Changing a nanobody against a Streptomyces acyl carrier protein

The target is acyl carrier protein from Streptomyces: MTTVLDRVTQILVSHLGVDEGQVTPDTGFKELGMDSLDLVEIIIRFEEEFASEADSGDEFEITDDQARKITTVDDAVTYLKSRGIQDR

The starting nanobody, numbered sequentially rather than by an antibody scheme: QVQLQESGGGLVQAGGSLRLSCAASRSIRFIYSLNWYRQPPGMQRELVATITSGGSTNYADSVKGRFTISRDRARNTVYLQMNSLKPEDTGVYYCNAKTEVEGYDDSIDYWGQGTQVTVSS

This is the structural model for those sequences.
């Protein structure tokens, strides 16, 4: 079983080079050392990873307003699930 | 990398019109404002027009009523419609995108390379 949390974690590990153990639901993106360019890239990777599963069909986009609200790992997971994406 | 590219400049007679375009090579996230600046010959670069992410517009006094800034979000393009051009409008016009991400200290400005506008008398 691969959860949304697991998939979000792997994107963060892959992009930032952090240890998987540093990433918990309460972990803040700034705590992981992200800058604004990292945030942009991470949002793009979320859009790419989850596009086929989202409730918006082919036009899955995370708006700037929504992206500004994603400050922790759990924020990302909660948002993605609100868009119809489920644990596998 | 995001690149901004201006187009639409050229030589025009006084009283004429030009429409400048500024296209982004990819969507720019977290835009706070989109701006047109100009640099007249031998002078400092000056702000001409701004459009905020919320759609509010502002203009330099010297161009009010003659210039209009607008944005096509679908095409990642910002425009400057310049009517009733005067020789004093001559200069290099630059587009600029200012970004802001709340909680991050590393705001980034994006600039184009500029397009020449020459208004002959």

Every structure here is modelled, and every binding outcome is a prediction from the modelled interface, not a measurement.

We begin with R29L/Y32D in the binder's CDR1. R29 lies against target V40, forms salt bridges with E47 and D64, and hydrogen bonds to the backbone of I62 and T63. Binder Y32 has no lasting contact. In silico, the mutant's affinity improves over the start, and it becomes the working design. L29 rests on target I43, while D32 stays out of contact and binder F30 stops packing against target D64. Binder R26 now pairs with target E47 and E61, and binder S27 hydrogen bonds to E61. The loop seems to profit from dividing the work, with leucine covering a hydrophobic spot and another arginine meeting the acids, although neither change is tested alone.

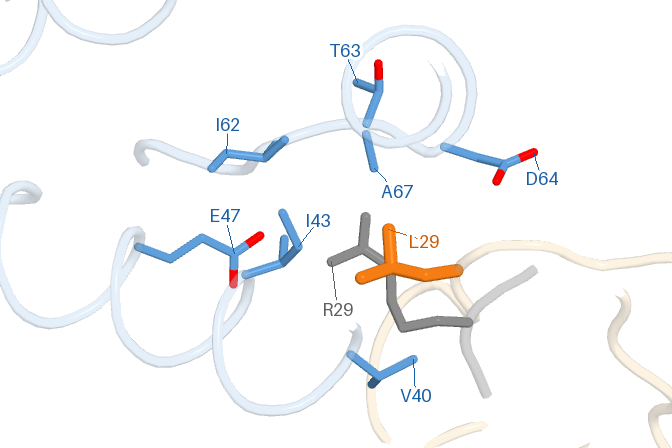
R29L beside target V40, I43, E47 and D64, with the old side chain gray, the new one orange and target residues blue. Dashes in these pictures mark polar contacts in a single prediction; the text follows the consensus of the predictions, so the two can differ.

E102P/S107D changes CDR3, where E102 has no persistent contact and S107 only grazes target S36. If the pair is introduced, predicted binding is impaired, so it is set aside. P102 just reaches target R68, and D107 holds no contact. In CDR1, R26 loses its salt bridge to target E61, and I31 its backbone hydrogen bond to target R68. Proline may constrain the loop, or the aspartate may be unwelcome near an acidic target.

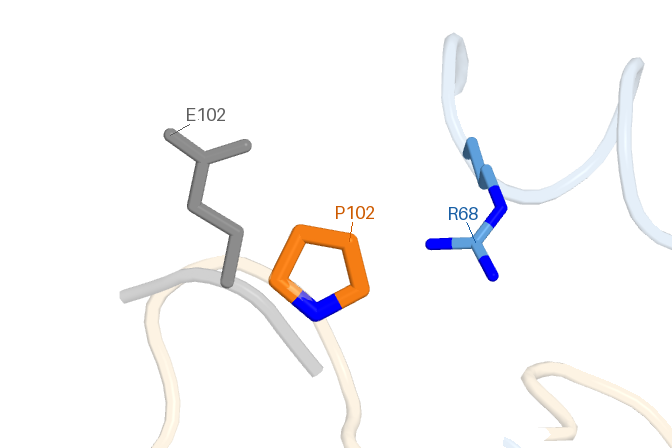
E102P beside target R68.

R26K replaces the binder arginine that bridges target E47 and E61. Predicted affinity is far lower than for the working design. K26 makes neither salt bridge and merely brushes target I44. Binder L29 picks up target D64, but I31 loses its bond to target R68. Positive charge is evidently not enough: arginine's longer reach and broad guanidinium group probably let it engage two carboxylates at once.

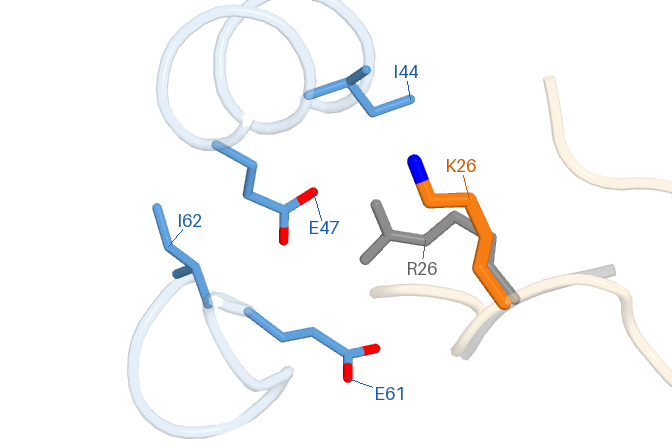
R26K among target I44, E47, E61 and I62.

In I108V/Y110D, both in CDR3, the original I108 sits against target L37 and Y110 lightly touches target V40. Here the changes lower predicted binding, and are not kept. V108 only skims target S36 and L37, and D110 has no stable contact, though binder V101 gains one with target L39. Thinner hydrophobic cover or the added negative charge could be responsible.

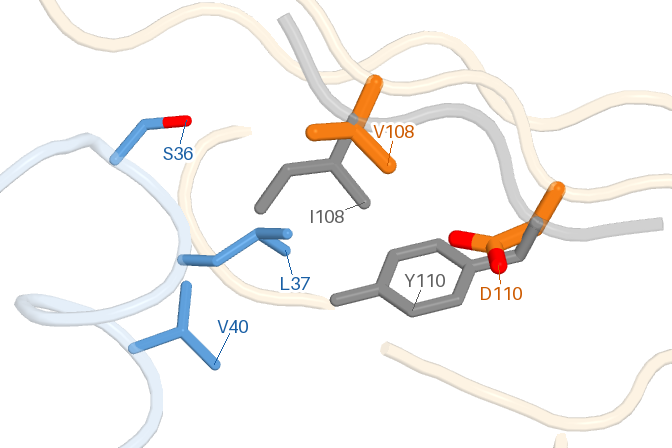
I108V/Y110D near target S36, L37 and V40.

Y104R/Y110F alters two CDR3 tyrosines. Y104 lies across target K30, D35, S36 and L39, while Y110 has its slight contact with V40. The predicted outcome is a loss of affinity. Neither new residue stays on the target, and the binder shifts. Its E100 now pairs with target R68 and its V101 meets target L37 and V40, but R26 and S27 release target E61, and G103 loses its backbone bond to target K30. The ring at 104 may be what holds the original arrangement in place.

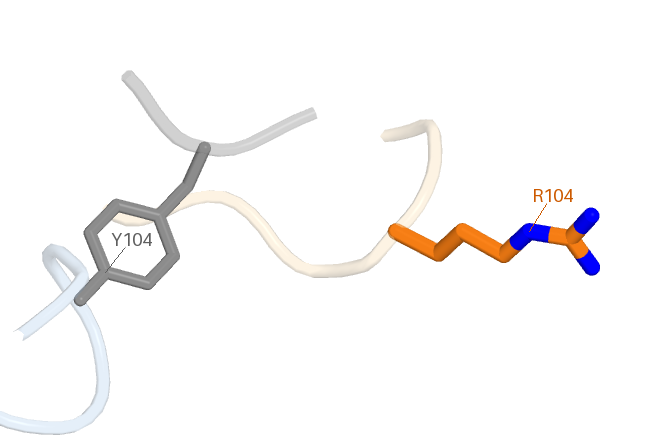
Y104R, with the earlier binder laid onto the new pose and no target residue close enough to draw.

F30H changes a CDR1 residue whose ring nestles among target L39, V40, A67 and R68, and whose backbone hydrogen bonds to D64. Where this change is made, predicted affinity falls steeply. No reliable binding arrangement emerges, so there are no new contacts to read. Histidine is smaller and more polar than phenylalanine, and is probably a poor filling for this largely nonpolar site.

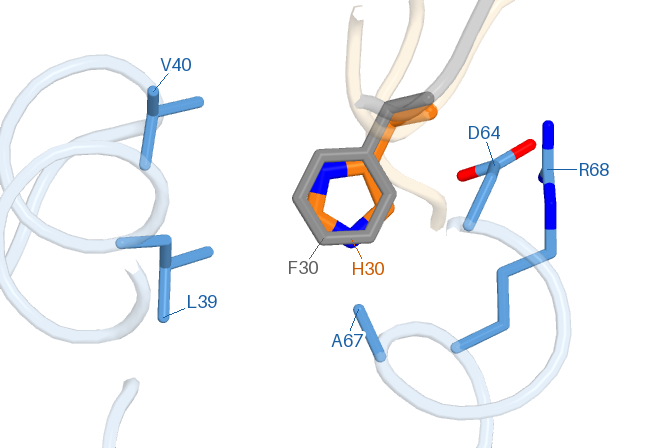
F30H with target L39, V40, D64, A67 and R68.

F30I/Y104F changes both of these aromatic binder residues, one beside target V40 and A67, the other spanning target K30 to L39. In silico, affinity declines sharply, and the model cannot place the binder with confidence. Isoleucine is hydrophobic but lacks a flat ring, and phenylalanine lacks tyrosine's hydroxyl. Either loss could matter.

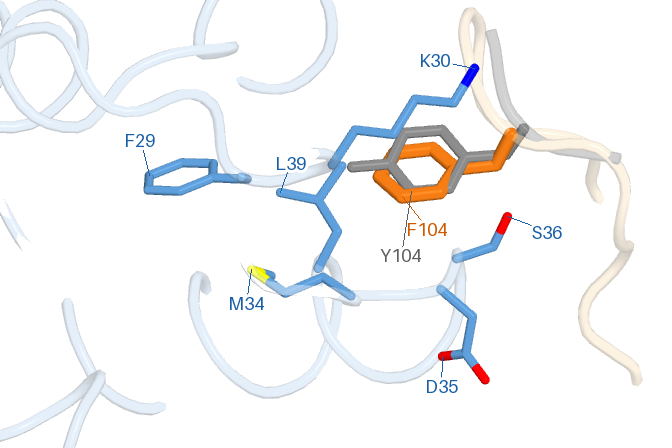
Y104F with target F29, K30, M34, D35, S36 and L39.

I31L/I108V combines a CDR1 residue whose backbone bonds to target R68 with the CDR3 residue on target L37. With both introduced, predicted binding is about unchanged, and the working design stays. L31 keeps the bond, as suits a contact made by the main chain, while V108 again touches target S36 and L37 only lightly. Since valine is tolerated here, Y110D looks the likelier cause of the earlier I108V/Y110D decline.

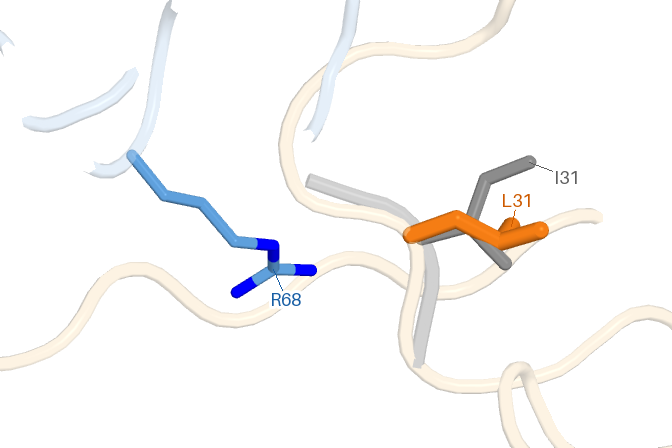
I31L beside target R68.

S27P/D106N changes two hydrogen-bonding residues. Binder S27 bonds to target E61. Binder D106 rests on target S36 and bonds to both its side chain and backbone, despite lying near the like charge of target D35. Predicted affinity is much lower, and the complex is too uncertain to interpret. Asparagine would remove the repulsion, but it is a weaker hydrogen bond acceptor than aspartate, and proline has neither a hydroxyl nor a backbone NH to donate. The damage could come from either position.

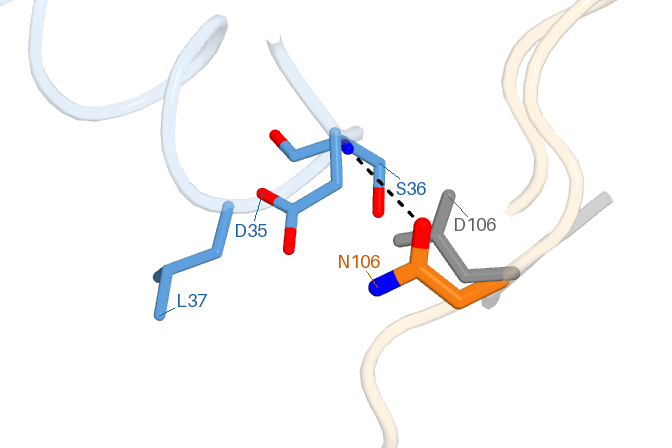
D106N with target D35, S36 and L37.

S27H/Y104N again replaces the serine at target E61, along with the tyrosine over target K30, D35, S36 and L39. Here predicted binding drops a long way, with no dependable model of the complex. Histidine may be too bulky for the serine's place, and asparagine offers much less surface than tyrosine.

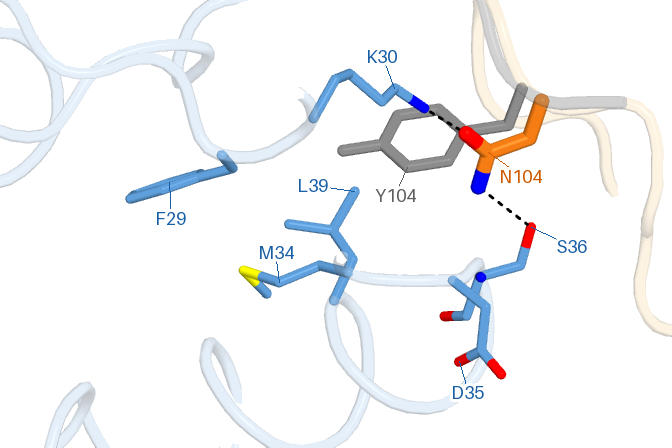
Y104N with target K30, D35, S36 and L39.

S27M/Y104A varies the same two binder positions, and so the same contacts with target E61 and the stretch from K30 to L39. The prediction is a large loss of affinity, again without a trustworthy placement. Methionine's side chain cannot donate a hydrogen bond and alanine removes the ring altogether, so both interactions are plausibly weakened.

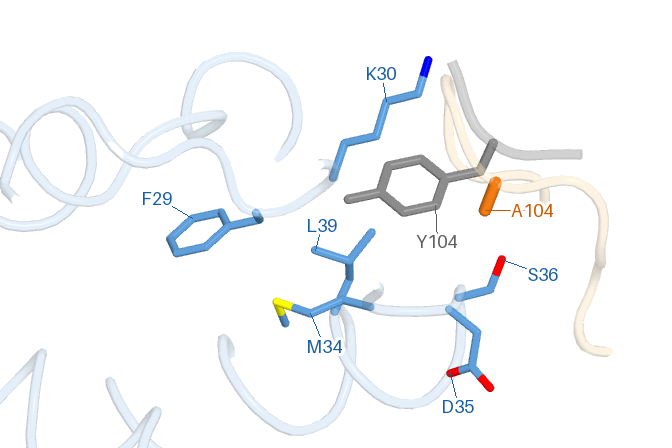
Y104A with target K30, D35, S36 and L39.

S107M/I108T changes CDR3 neighbours, the serine just touching target S36 and the isoleucine leaning on target L37. Where these changes are made, predicted affinity slips, and they are left behind. M107 finds no lasting partner. T108 hydrogen bonds to target S36 but gives up L37. A new hydrogen bond at a surface must compete with water, and may not repay the loss of a hydrophobic contact.

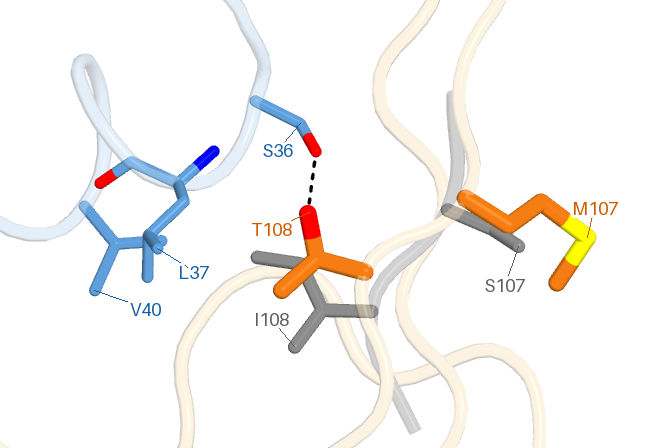
S107M/I108T near target S36, L37 and V40.

R26L/L29Y replaces the CDR1 residues that meet target E47 and E61, and target I43, respectively. In silico, affinity falls far below that of the working design, and no convincing complex forms. Leucine cannot make salt bridges, which could explain the result by itself, so we learn little about tyrosine at 29.

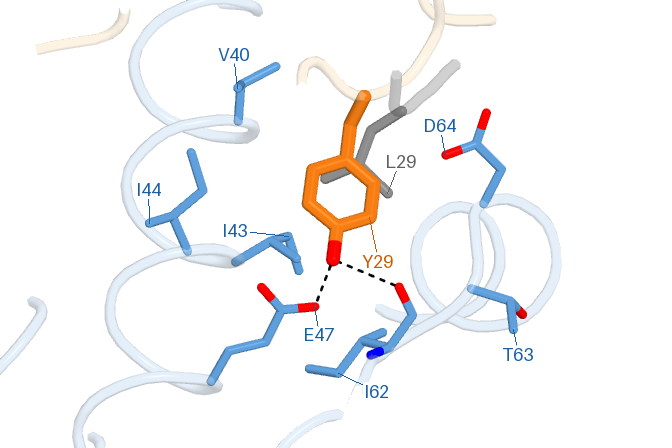
L29Y with target V40, I43, I44, E47 and D64.

R26I/I108Y changes the same bridging arginine and the binder's contact with target L37. If both are introduced, predicted binding is severely impaired, and the binder's position is unresolved. Isoleucine has no charge to offer the target's two glutamates. Tyrosine may also crowd position 108, but that cannot be separated out.

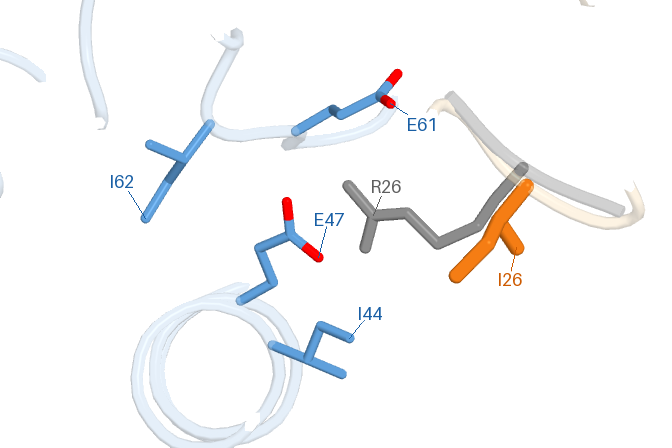
R26I, laid onto the earlier design's pose, with target I44, E47, E61 and I62.

R26K/I108L makes more conservative changes at those sites, opposite target E47 and E61, and target L37. Predicted affinity is again far lower, with no credible arrangement to inspect. R26K alone already carries a large predicted penalty, and leucine at 108 does not rescue it.

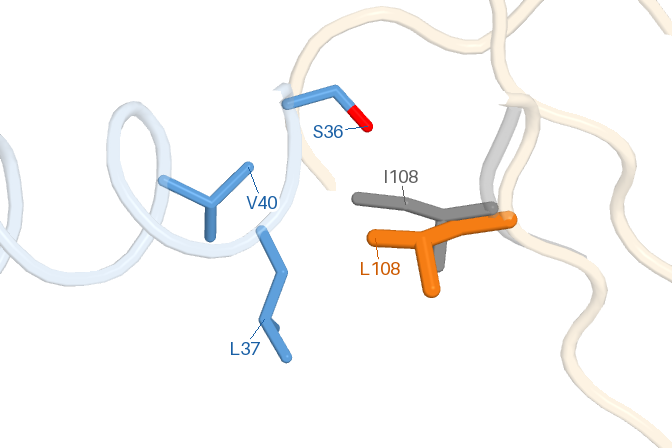
I108L near target S36, L37 and V40.

F30Y/S107K changes the CDR1 ring among target L39, V40, A67 and R68, and the CDR3 serine that grazes target S36. Here the changes raise predicted binding, and this mutant becomes the working design. Y30 keeps the packing and the backbone bond to target D64, and adds a hydrogen bond to the backbone of target A67. Unlike histidine, tyrosine preserves the six-membered ring while adding a polar tip. K107 has no settled contact, though its charge may suit an acidic target. The new bond is an attractive explanation, but the two changes share the credit.

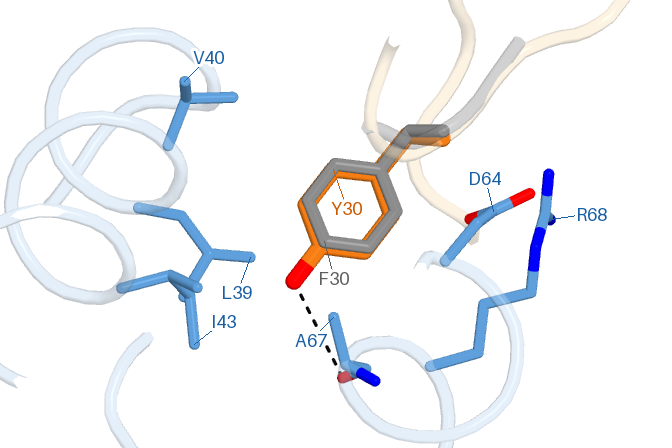
F30Y with target L39, V40, D64, A67 and R68.

I31L/Y104F is made on this new background. Binder I31 bonds through its backbone to target R68. Binder Y104 covers target K30, M34, D35, S36 and L39, and now hydrogen bonds to the K30 backbone. The predicted outcome is a large loss of affinity, with no well-defined complex. Because I31L was tolerated in an earlier pair, suspicion falls on the missing tyrosine hydroxyl.

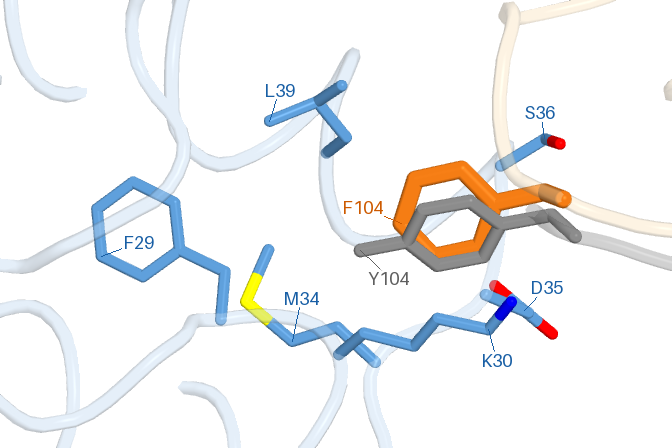
Y104F with target K30, M34, D35, S36 and L39.

I108V on its own shortens a binder residue that now lies against both target S36 and L37. Where this change is made, predicted affinity climbs, and it is carried forward. V108 packs against L37 alone, and binder D106 stops pressing on target D35, though the two acids remain close. The smaller side chain may ease that awkward approach while keeping the hydrophobic contact. Valine brought no predicted gain in its earlier pairings, so its value appears to depend on the rest of the binder.

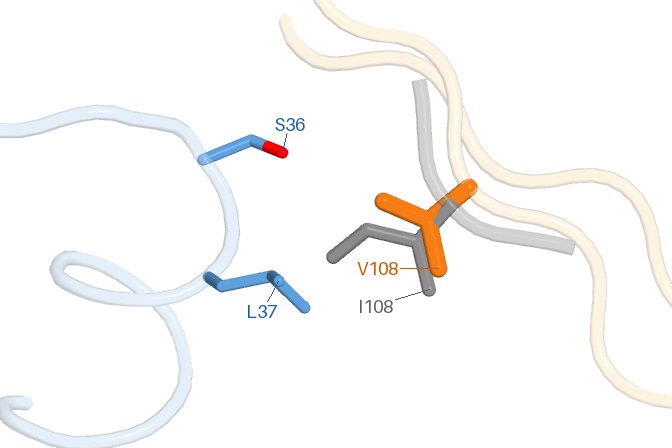
I108V beside target S36 and L37.

This is the best design overall, carrying R29L/F30Y/Y32D/S107K/I108V. It is predicted to bind far better than the start, with moderate confidence in the modelled interface.

Its sequence is: QVQLQESGGGLVQAGGSLRLSCAASRSILYIDSLNWYRQPPGMQRELVATITSGGSTNYADSVKGRFTISRDRARNTVYLQMNSLKPEDTGVYYCNAKTEVEGYDDKVDYWGQGTQVTVSS

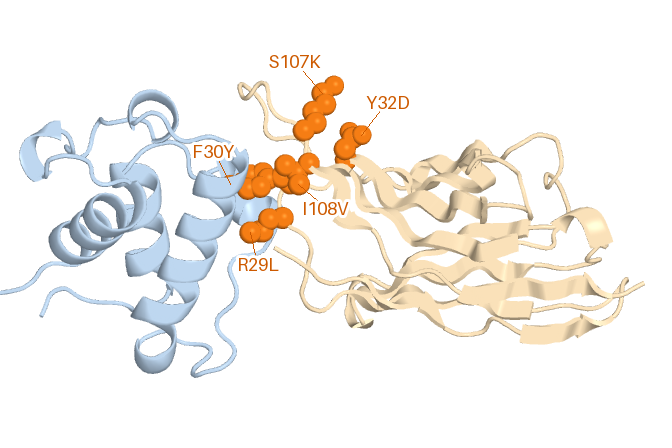
The final complex, with the target pale blue, the binder pale orange and side chains that differ from the start as orange spheres.

The predictions favor a binder that covers the target's hydrophobic helical surface and meets the polar groups around it. In CDR1, they favor arginine at 26 for target E47 and E61, leucine at 29 for target I43, and a six-membered aromatic ring at 30 among target L39, V40, A67 and R68, with tyrosine also bonding to the A67 backbone. In CDR3, they favor tyrosine at 104 across target K30, D35, S36 and L39, and a compact hydrophobic residue such as valine at 108 against target L37. Binder S27 and D106, which hydrogen bond to target E61 and S36, look worth keeping, although they, like Y104, are only ever changed in pairs.

The clearest things to avoid are lysine at binder position 26 and histidine at 30, each of which alone causes a large predicted loss. On less direct evidence, the predictions also disfavor any other replacement tried for R26 or Y104, a polar residue at 108, and added acids at 107 or 110.